Q: The target is an AAA domain-containing protein from Veillonellaceae: MAVIVSTASGKGGVGKTLITASLGITLSRLGKKVLLIDGDMGLRNMDLILGLENDCFYNICDLAEGKCFLEDAVLPVTDHLDFLPASQKESWETVFPAAMDTVMDDIHRLYDFIFIDCPAGMGKGVETAFRLSDRVILLVAPSWSSRRNADRLLPLIGKGKIWKYVLNRFTAKEGSGLSFQEVYDTLDEESFGGVIPYSIMADRLGNRGEIAEFREKSAYGRALYDVLRCLLKDKDIPAARWLSSLRLSDRENEEETERENDRNKRTERAGLSWHSSSSAYKWRRRR

The starting design is a 65-residue minibinder: MPPFLTEEDRERLERRIRKKEKTLAALQEELENSDDDSDDARHIKFKINKAQRILAYLRRILSRN

Computed backbone of the complex, before any changes:
Amino acid sequence: MAVIVSTASGKGGVGKTLITASLGITLSRLGKKVLLIDGDMGLRNMDLILGLENDCFYNICDLAEGKCFLEDAVLPVTDHLDFLPASQKESWETVFPAAMDTVMDDIHRLYDFIFIDCPAGMGKGVETAFRLSDRVILLVAPSWSSRRNADRLLPLIGKGKIWKYVLNRFTAKEGSGLSFQEVYDTLDEESFGGVIPYSIMADRLGNRGEIAEFREKSAYGRALYDVLRCLLKDKDIPAARWLSSLRLSDRENEEETERENDRNKRTERAGLSWHSSSSAYKWRRRR
Amino acid sequence: MPPFLTEEDRERLERRIRKKEKTLAALQEELENSDDDSDDARHIKFKINKAQRILAYLRRILSRN
Repeated sequence: MAVIVSTASGKGGVGKTLITASLGITLSRLGKKVLLIDGDMGLRNMDLILGLENDCFYNICDLAEGKCFLEDAVLPVTDHLDFLPASQKESWETVFPAAMDTVMDDIHRLYDFIFIDCPAGMGKGVETAFRLSDRVILLVAPSWSSRRNADRLLPLIGKGKIWKYVLNRFTAKEGSGLSFQEVYDTLDEESFGGVIPYSIMADRLGNRGEIAEFREKSAYGRALYDVLRCLLKDKDIPAARWLSSLRLSDRENEEETERENDRNKRTERAGLSWHSSSSAYKWRRRR
Repeated sequence: MPPFLTEEDRERLERRIRKKEKTLAALQEELENSDDDSDDARHIKFKINKAQRILAYLRRILSRN
């Protein structure tokens, strides 16, 4: 029977889809069979960050309506990771609850873990995802607006259900966003599930549809693993370790910026680009 | 029992398969011209594996229709 994990934020722009995919990738690298389910709407779909936007043929609605077999609706991402796409032609928010109820029993026995990238808002879709889930992640970006929107989802989480705040896109250095300490000090210790650092590498990979290539031994990758330990194994990881992760990520971001600058200089000197001698294919959105 | 694809959808699927086959061939050539064990070679190998998985997926759908 699969362990079902929902990721929700109450508002867009917090990195929910990228983190949902990255958590699934982390478990799949440990040999677990993982399914990613796209419950989110709009132009920021999970297929885009996985680079599969032009490869999906069936979706969860097709499956729920009996238009295909399960194995045709799921798209292989990596050896242990599958993806079940959302419908692009319908109001996904209104059909998601029925689609999930229809297919869940079949999916539940075929995977070790199922990650649901929750629909936006506080409607029936989020309620359905939370009802079906064993664990809920409330994702919080470094702003009070993000914290407030995550808190508005708390009443939708059933009493006695396991849930955690997971902080995302934080840095150790001062910037325009809230510090880790500012948000951490407002949380009950038992509700804190970790912090995932802002990662230029992860953002760049997501923008290119290449998130499945993120470096496992980066601050980003290590933080994802530690979040899973907190959520799934109830590990108590000290705040000092999370702070160290943020500091490491700050240094990695400086290195990533330098690597990108070097790559741009090499491309300019050689006259190369992504559509020159180094690549002969196109990336297209699914529509 | 699920319905068969329409003629239009079947033709669209066949076009996607041919396009992905061309992508895979280009990636394989690119790998041949890259330095072994480089970060570039690892990235190209990842893309090859991805394209191969997608082709198998699309071909499986086609074979049922």

How does it sit on the target?

A: Mostly along its second helix. Every structure and outcome here is computed, with nothing measured in a lab. Binder Phe46 rests on target Ala212 and Glu213, binder Ile54 meets target Leu52 and Leu75, and binder Arg53 and Arg64 pair with acidic side chains. From the first helix and the loop before it, binder Leu13 and Leu5 touch target Phe57. This design is our first baseline.

Q: Does Leu58Tyr with Ile61Asn reduce the binder's hold?

A: No, the predicted hold is about the same, so the baseline stays. Binder Asn61 gives up isoleucine's packing on target Phe57 and Tyr58, but the new residues hydrogen-bond to the target backbone at Asp55 and Asp72, which may compensate.

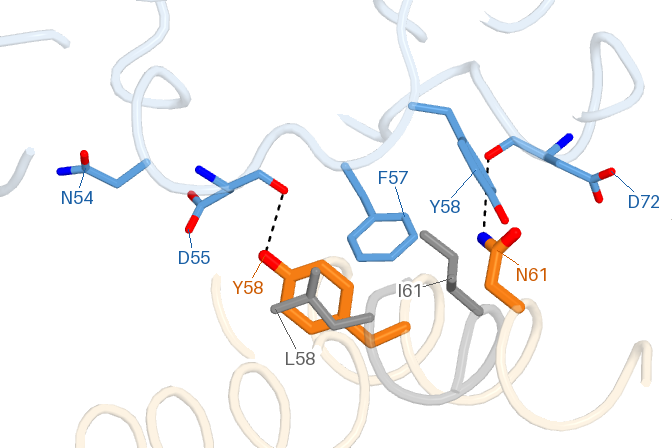
Ile61Asn and Leu58Tyr near target Asp55, Phe57 and Asp72, with old side chains gray, new ones orange and target residues blue. Dashes in these pictures mark polar contacts in a single prediction; the text goes by what most predictions agree on, which may be fewer bonds.

Q: What happens to binding with Asp9Leu, Phe46Lys and Arg53Thr?

A: It is predicted to get far weaker. Binder Leu9 reaches target Phe57, but Lys46 loses the ring's packing, and the short Thr53 drops the salt bridge to target Asp79. Either loss could be responsible.

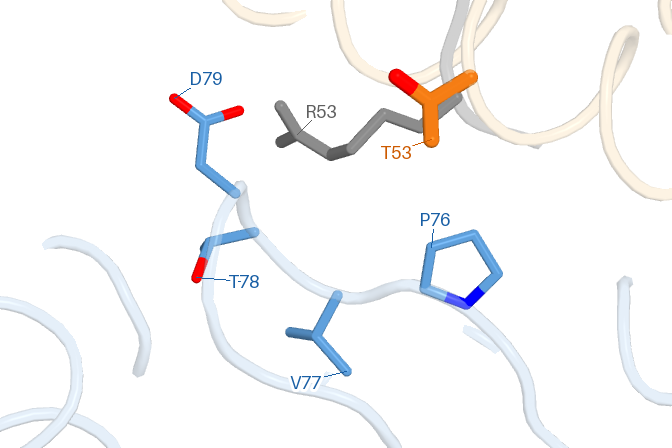
Arg53Thr beside target Pro76 and Asp79.

Q: Do Leu13Lys, Ala26Gly and Phe46Thr strengthen binding?

A: No, modelled binding gets much weaker. Binder Lys13 still touches target Phe57, but the smaller Thr46 misses target Ala212. Glycine at binder position 26, which has no lasting contact, might also loosen the first helix.

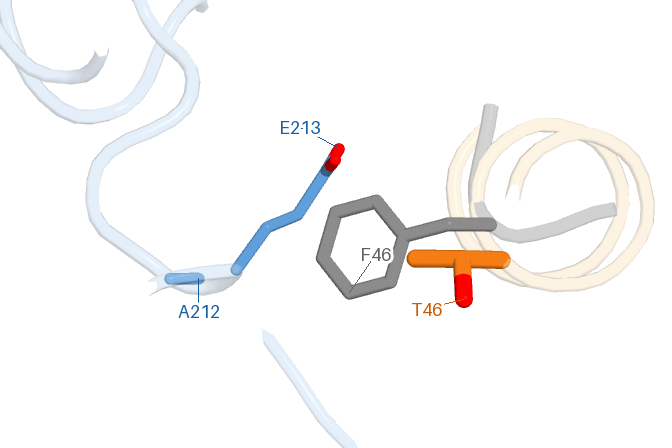
Phe46Thr beside target Ala212 and Glu213.

Q: What is the predicted effect of Tyr57Gln with Ser63Ala?

A: Negligible. Binder Gln57 trades the ring's packing on target Leu75 and Pro76 for hydrogen bonds to the target backbone at Glu71 and Val74, apparently an even exchange. Binder position 63 stays off the interface.

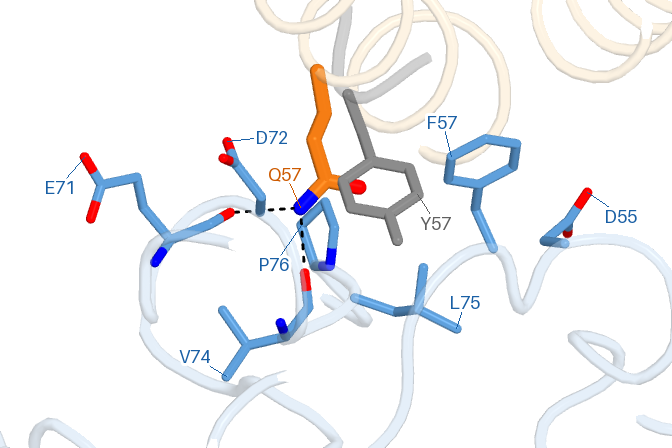
Tyr57Gln among target Glu71, Val74, Leu75 and Pro76.

Q: Does the mutant with Glu30Gln, Lys50Arg and Arg53Lys hold on as well as the baseline?

A: Yes, about as well in the prediction. Binder Arg50 still bonds to the backbone of target Leu50, and binder Lys53 still pairs with target Asp79. Either long, positive side chain seems to serve.

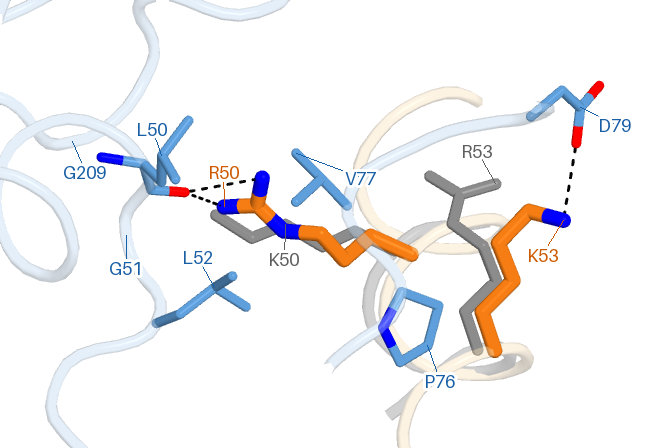
Lys50Arg and Arg53Lys near target Leu50, Leu52 and Asp79.

Q: Does Pro3Gln with Thr23Phe loosen the hold?

A: Yes, the computed hold is reduced. Binder Pro3 lies against target Lys67, which glutamine only grazes. Binder Phe23 finds no lasting partner, though that doesn't clear it of a role.

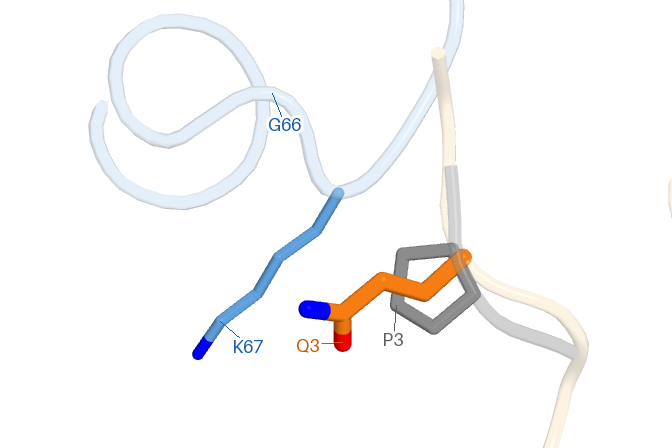
Pro3Gln beside target Gly66 and Lys67.

Q: What happens if we go with Pro2Ser and Leu13Thr?

A: Predicted binding weakens sharply. Binder Pro2 nestles against target Lys67, Cys68 and Phe69, and serine surrenders nearly all of that. Binder Thr13 keeps contact with target Phe57, but threonine suits a helix less well, so both swaps may contribute.

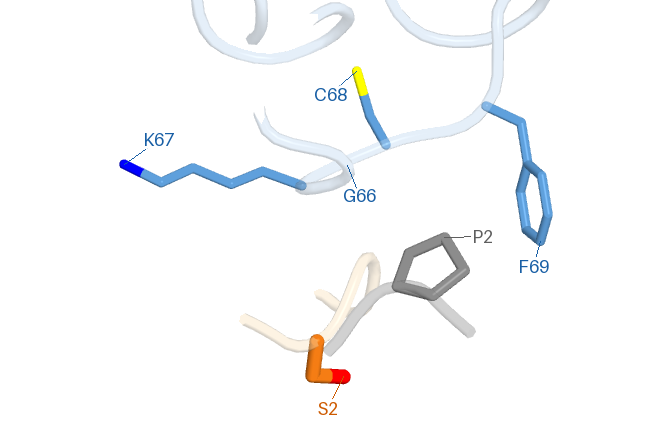
Pro2Ser beside target Lys67, Cys68 and Phe69.

Q: Do Leu13Phe and Tyr57Phe strengthen binding?

A: No, it is expected to stay about the same. Binder Phe13 takes over leucine's contact with target Phe57. The binder's own Phe57 loses tyrosine's hydrogen bonds but keeps its packing, suggesting the hydroxyl is dispensable.

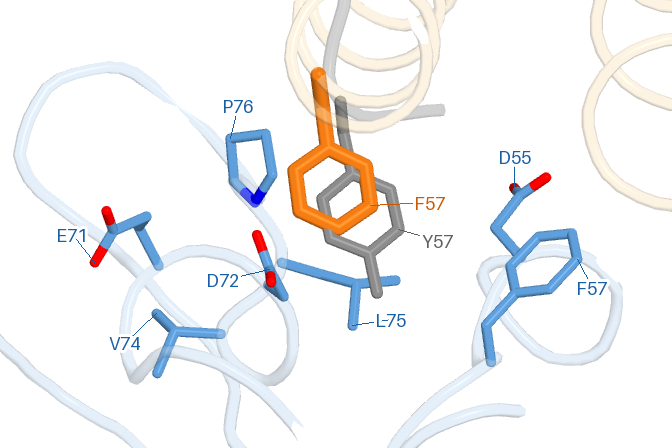
Tyr57Phe among target Asp72, Leu75 and Pro76.

Q: Briefly, what follows from Glu30Asp, Phe46Leu and Ile54Met?

A: A steep predicted decline. Binder Leu46 no longer reaches target Ala212, and binder Met54 touches target Pro76 in place of Leu75. Both remain hydrophobic, so shape probably matters at one or both sites.

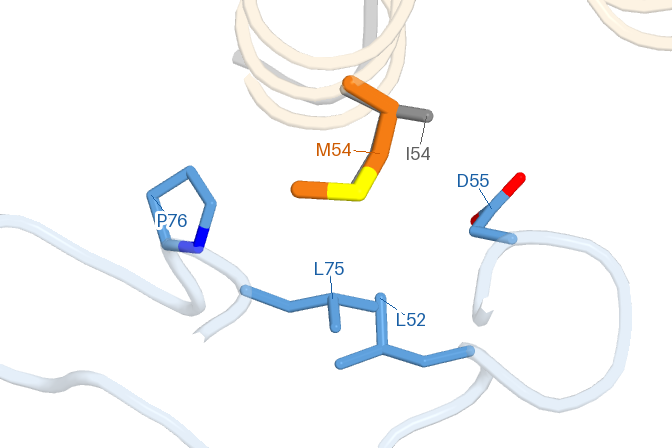
Ile54Met among target Leu52, Leu75 and Pro76.

Q: Does the mutant with Leu5Glu, Leu13Asp and Phe46Lys still hold on as well?

A: No, it is predicted to hold far less well. Its placement is too uncertain to read contacts from. Plausibly, charging three hydrophobic side chains undoes the packing at both ends of the interface.

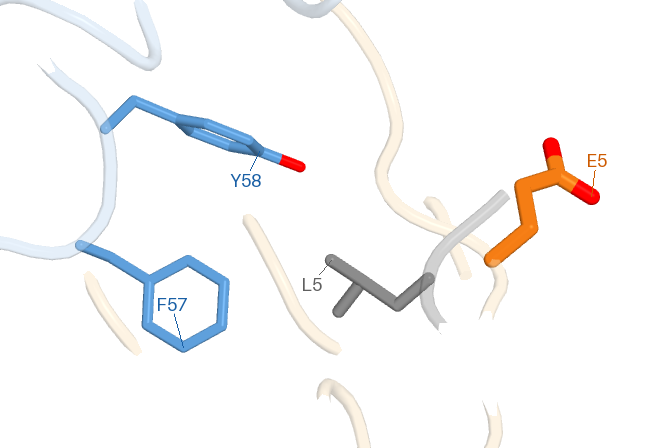
Leu5Glu, laid onto the baseline's pose, near target Phe57 and Tyr58.

Q: Does Arg53Phe with Asn65Val reduce the hold?

A: Yes, the modelled hold drops greatly. Binder Phe53 still lies on target Pro76 and Thr78 but cannot pair with Asp79. With binder position 65 off the interface, the missing charge is the likelier cause, which fits the threonine and lysine mutants too.

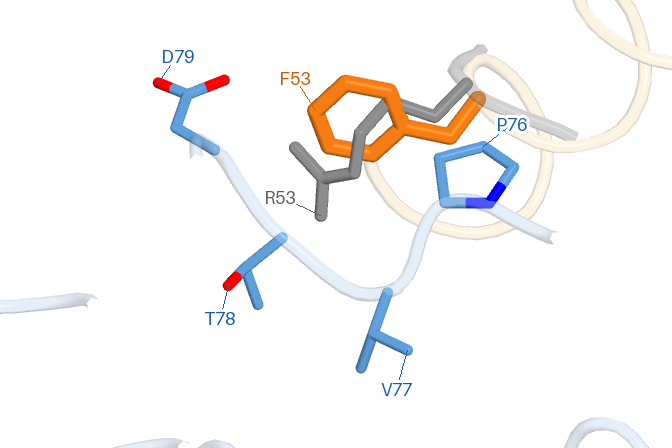
Arg53Phe beside target Pro76, Thr78 and Asp79.

Q: What happens to binding with Lys50Gly and Ile61Phe?

A: It gets far weaker in the prediction, and the binder shifts. Glycine loses lysine's bonds to the target backbone at Leu50 and Gly51, while binder Phe61 keeps isoleucine's partners. The lost bonds, a floppier helix or the bulkier ring could each matter.

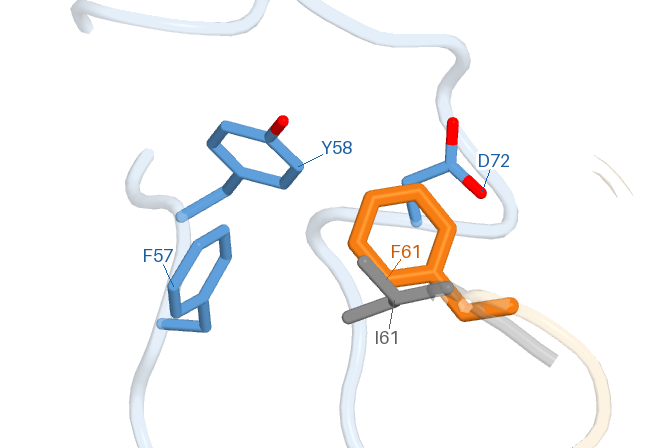
Ile61Phe among target Phe57, Tyr58 and Asp72.

Q: Do Leu13Phe and Thr23Trp strengthen binding?

A: No, computed binding gets weaker. Binder Phe13 again meets target Phe57, as in an earlier neutral mutant. Suspicion falls on binder position 23, since both mutants with a ring there decline, but it has no stable contact to explain why.

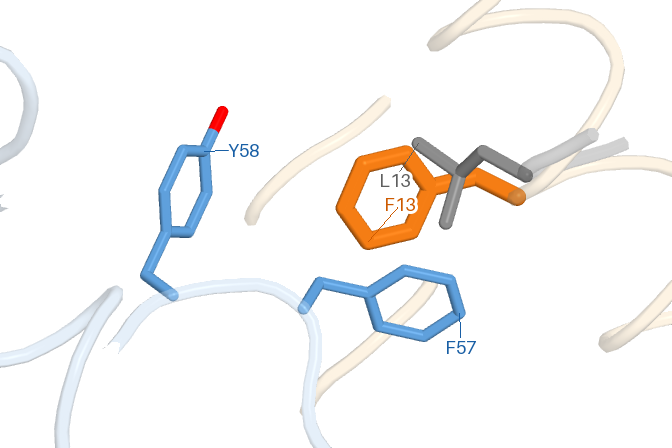
Leu13Phe beside target Phe57 and Tyr58.

Q: What change is expected from Arg16Leu with Lys47Arg?

A: None, roughly. Binder Leu16 loses arginine's hydrogen bond to the backbone of target Cys56, and binder Arg47 loses lysine's faint touch on target Glu210. Neither contact seems essential.

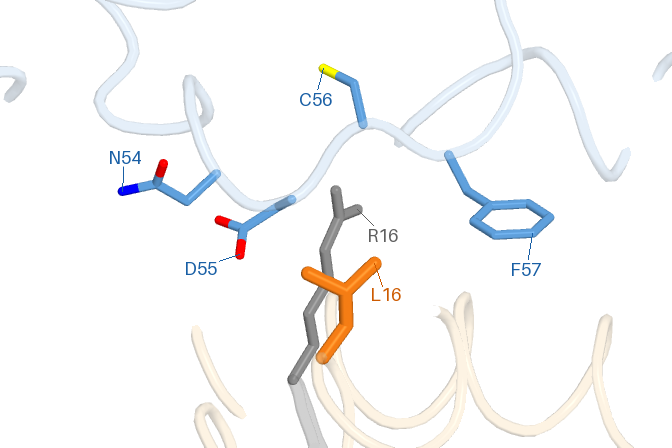
Arg16Leu near target Asn54, Cys56 and Phe57.

Q: Does the mutant with Arg12Gln and Ile54Arg hold on as well?

A: No, its predicted hold is much poorer. Binder Gln12 only brushes target Phe57. Binder Arg54 bonds to the backbone of target Pro76 but leaves Leu75, and its charge probably sits badly on this hydrophobic patch.

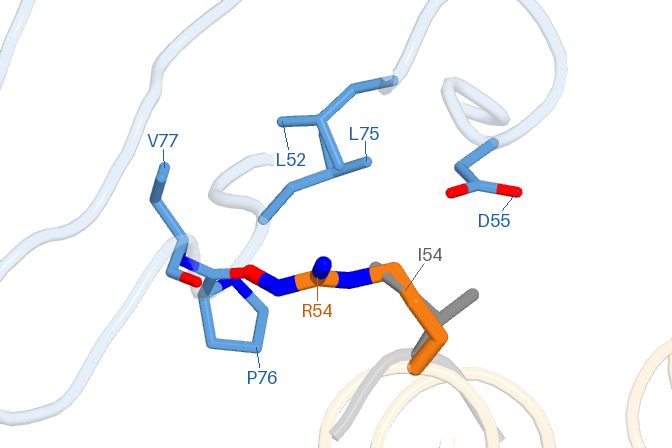
Ile54Arg among target Leu52, Leu75 and Pro76.

Q: Do Arg16Ile, His43Ser and Asn49Ser reduce the hold?

A: No, the predicted hold becomes firmer, and this mutant becomes the baseline. Binder Ile16 only skims the target, Ser49 stays clear, and Ser43 keeps a hydrogen bond to target Glu213. The unchanged binder Lys47 now forms salt bridges with target Glu210 and Glu213. The smaller Ser43 may give it room, but no swap is tested alone.

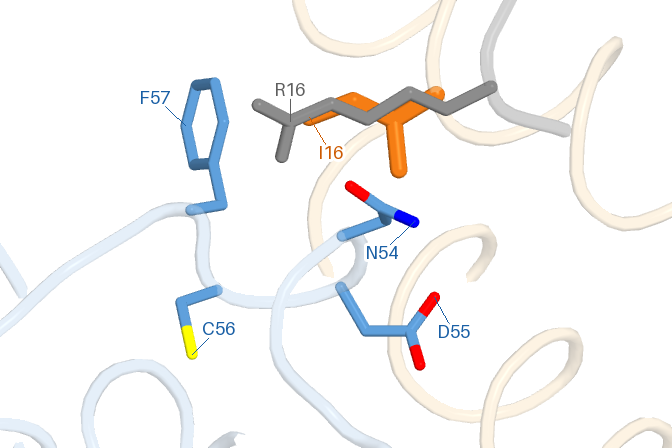
Arg16Ile near target Asn54, Asp55 and Phe57.

Q: What happens if we add Tyr57Gln and Leu58Lys to that baseline?

A: Predicted binding improves, and both swaps are kept. Binder Gln57 bonds to the target backbone at Glu71 and Val74. Binder Lys58 bonds to the backbone of target Asp55, which leucine hardly reaches, and its charge may suit this acidic surface. Tyr57Gln also appears in a neutral mutant, which hints that the lysine matters, though the baselines differ.

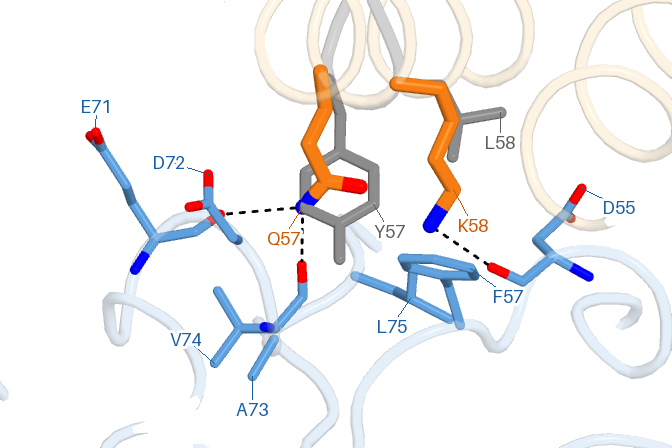
Tyr57Gln and Leu58Lys near target Asp55, Glu71 and Val74.

Q: Which design comes out best overall?

A: That one, carrying Arg16Ile, His43Ser, Asn49Ser, Tyr57Gln and Leu58Lys. It is predicted to be far better than the start, with a confidently modelled interface: MPPFLTEEDRERLERIIRKKEKTLAALQEELENSDDDSDDARSIKFKISKAQRILAQKRRILSRN

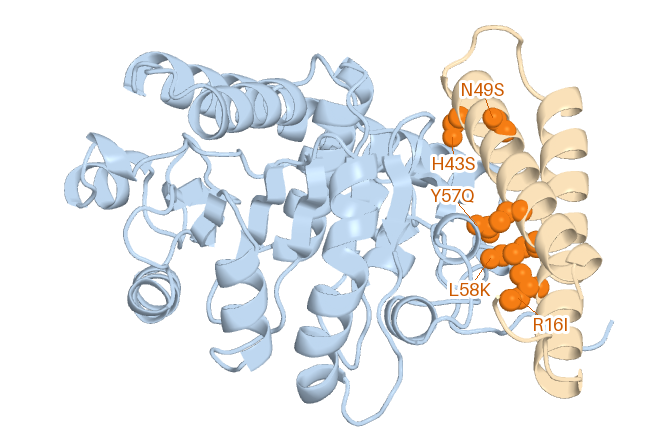
The final complex, with the target pale blue, the binder pale orange and side chains changed from the start as orange spheres.

Q: What does this target want from a binder?

A: The predictions favor positive side chains facing its acidic residues: binder Lys20, Lys47, Arg53 and Arg64 pair with target Asp55, Glu210, Asp79 and Asp72, respectively. Lysine or arginine appears to serve at binder positions 50 and 53. The best design also reaches the target backbone through binder Gln57 and Lys58, and has a small serine at position 43.

They also favor closely fitted hydrophobic packing: binder Pro2 and Pro3 on the target loop around Lys67, binder Leu5 and Leu13 on target Phe57, binder Phe46 on target Ala212, and binder Ile54 in the middle.

They count against replacing binder Phe46, Ile54 or those prolines, making position 13 polar, removing the charge at 50 or 53, and putting a large ring at 23. Each warning is an inference from mutants that carry several swaps at once.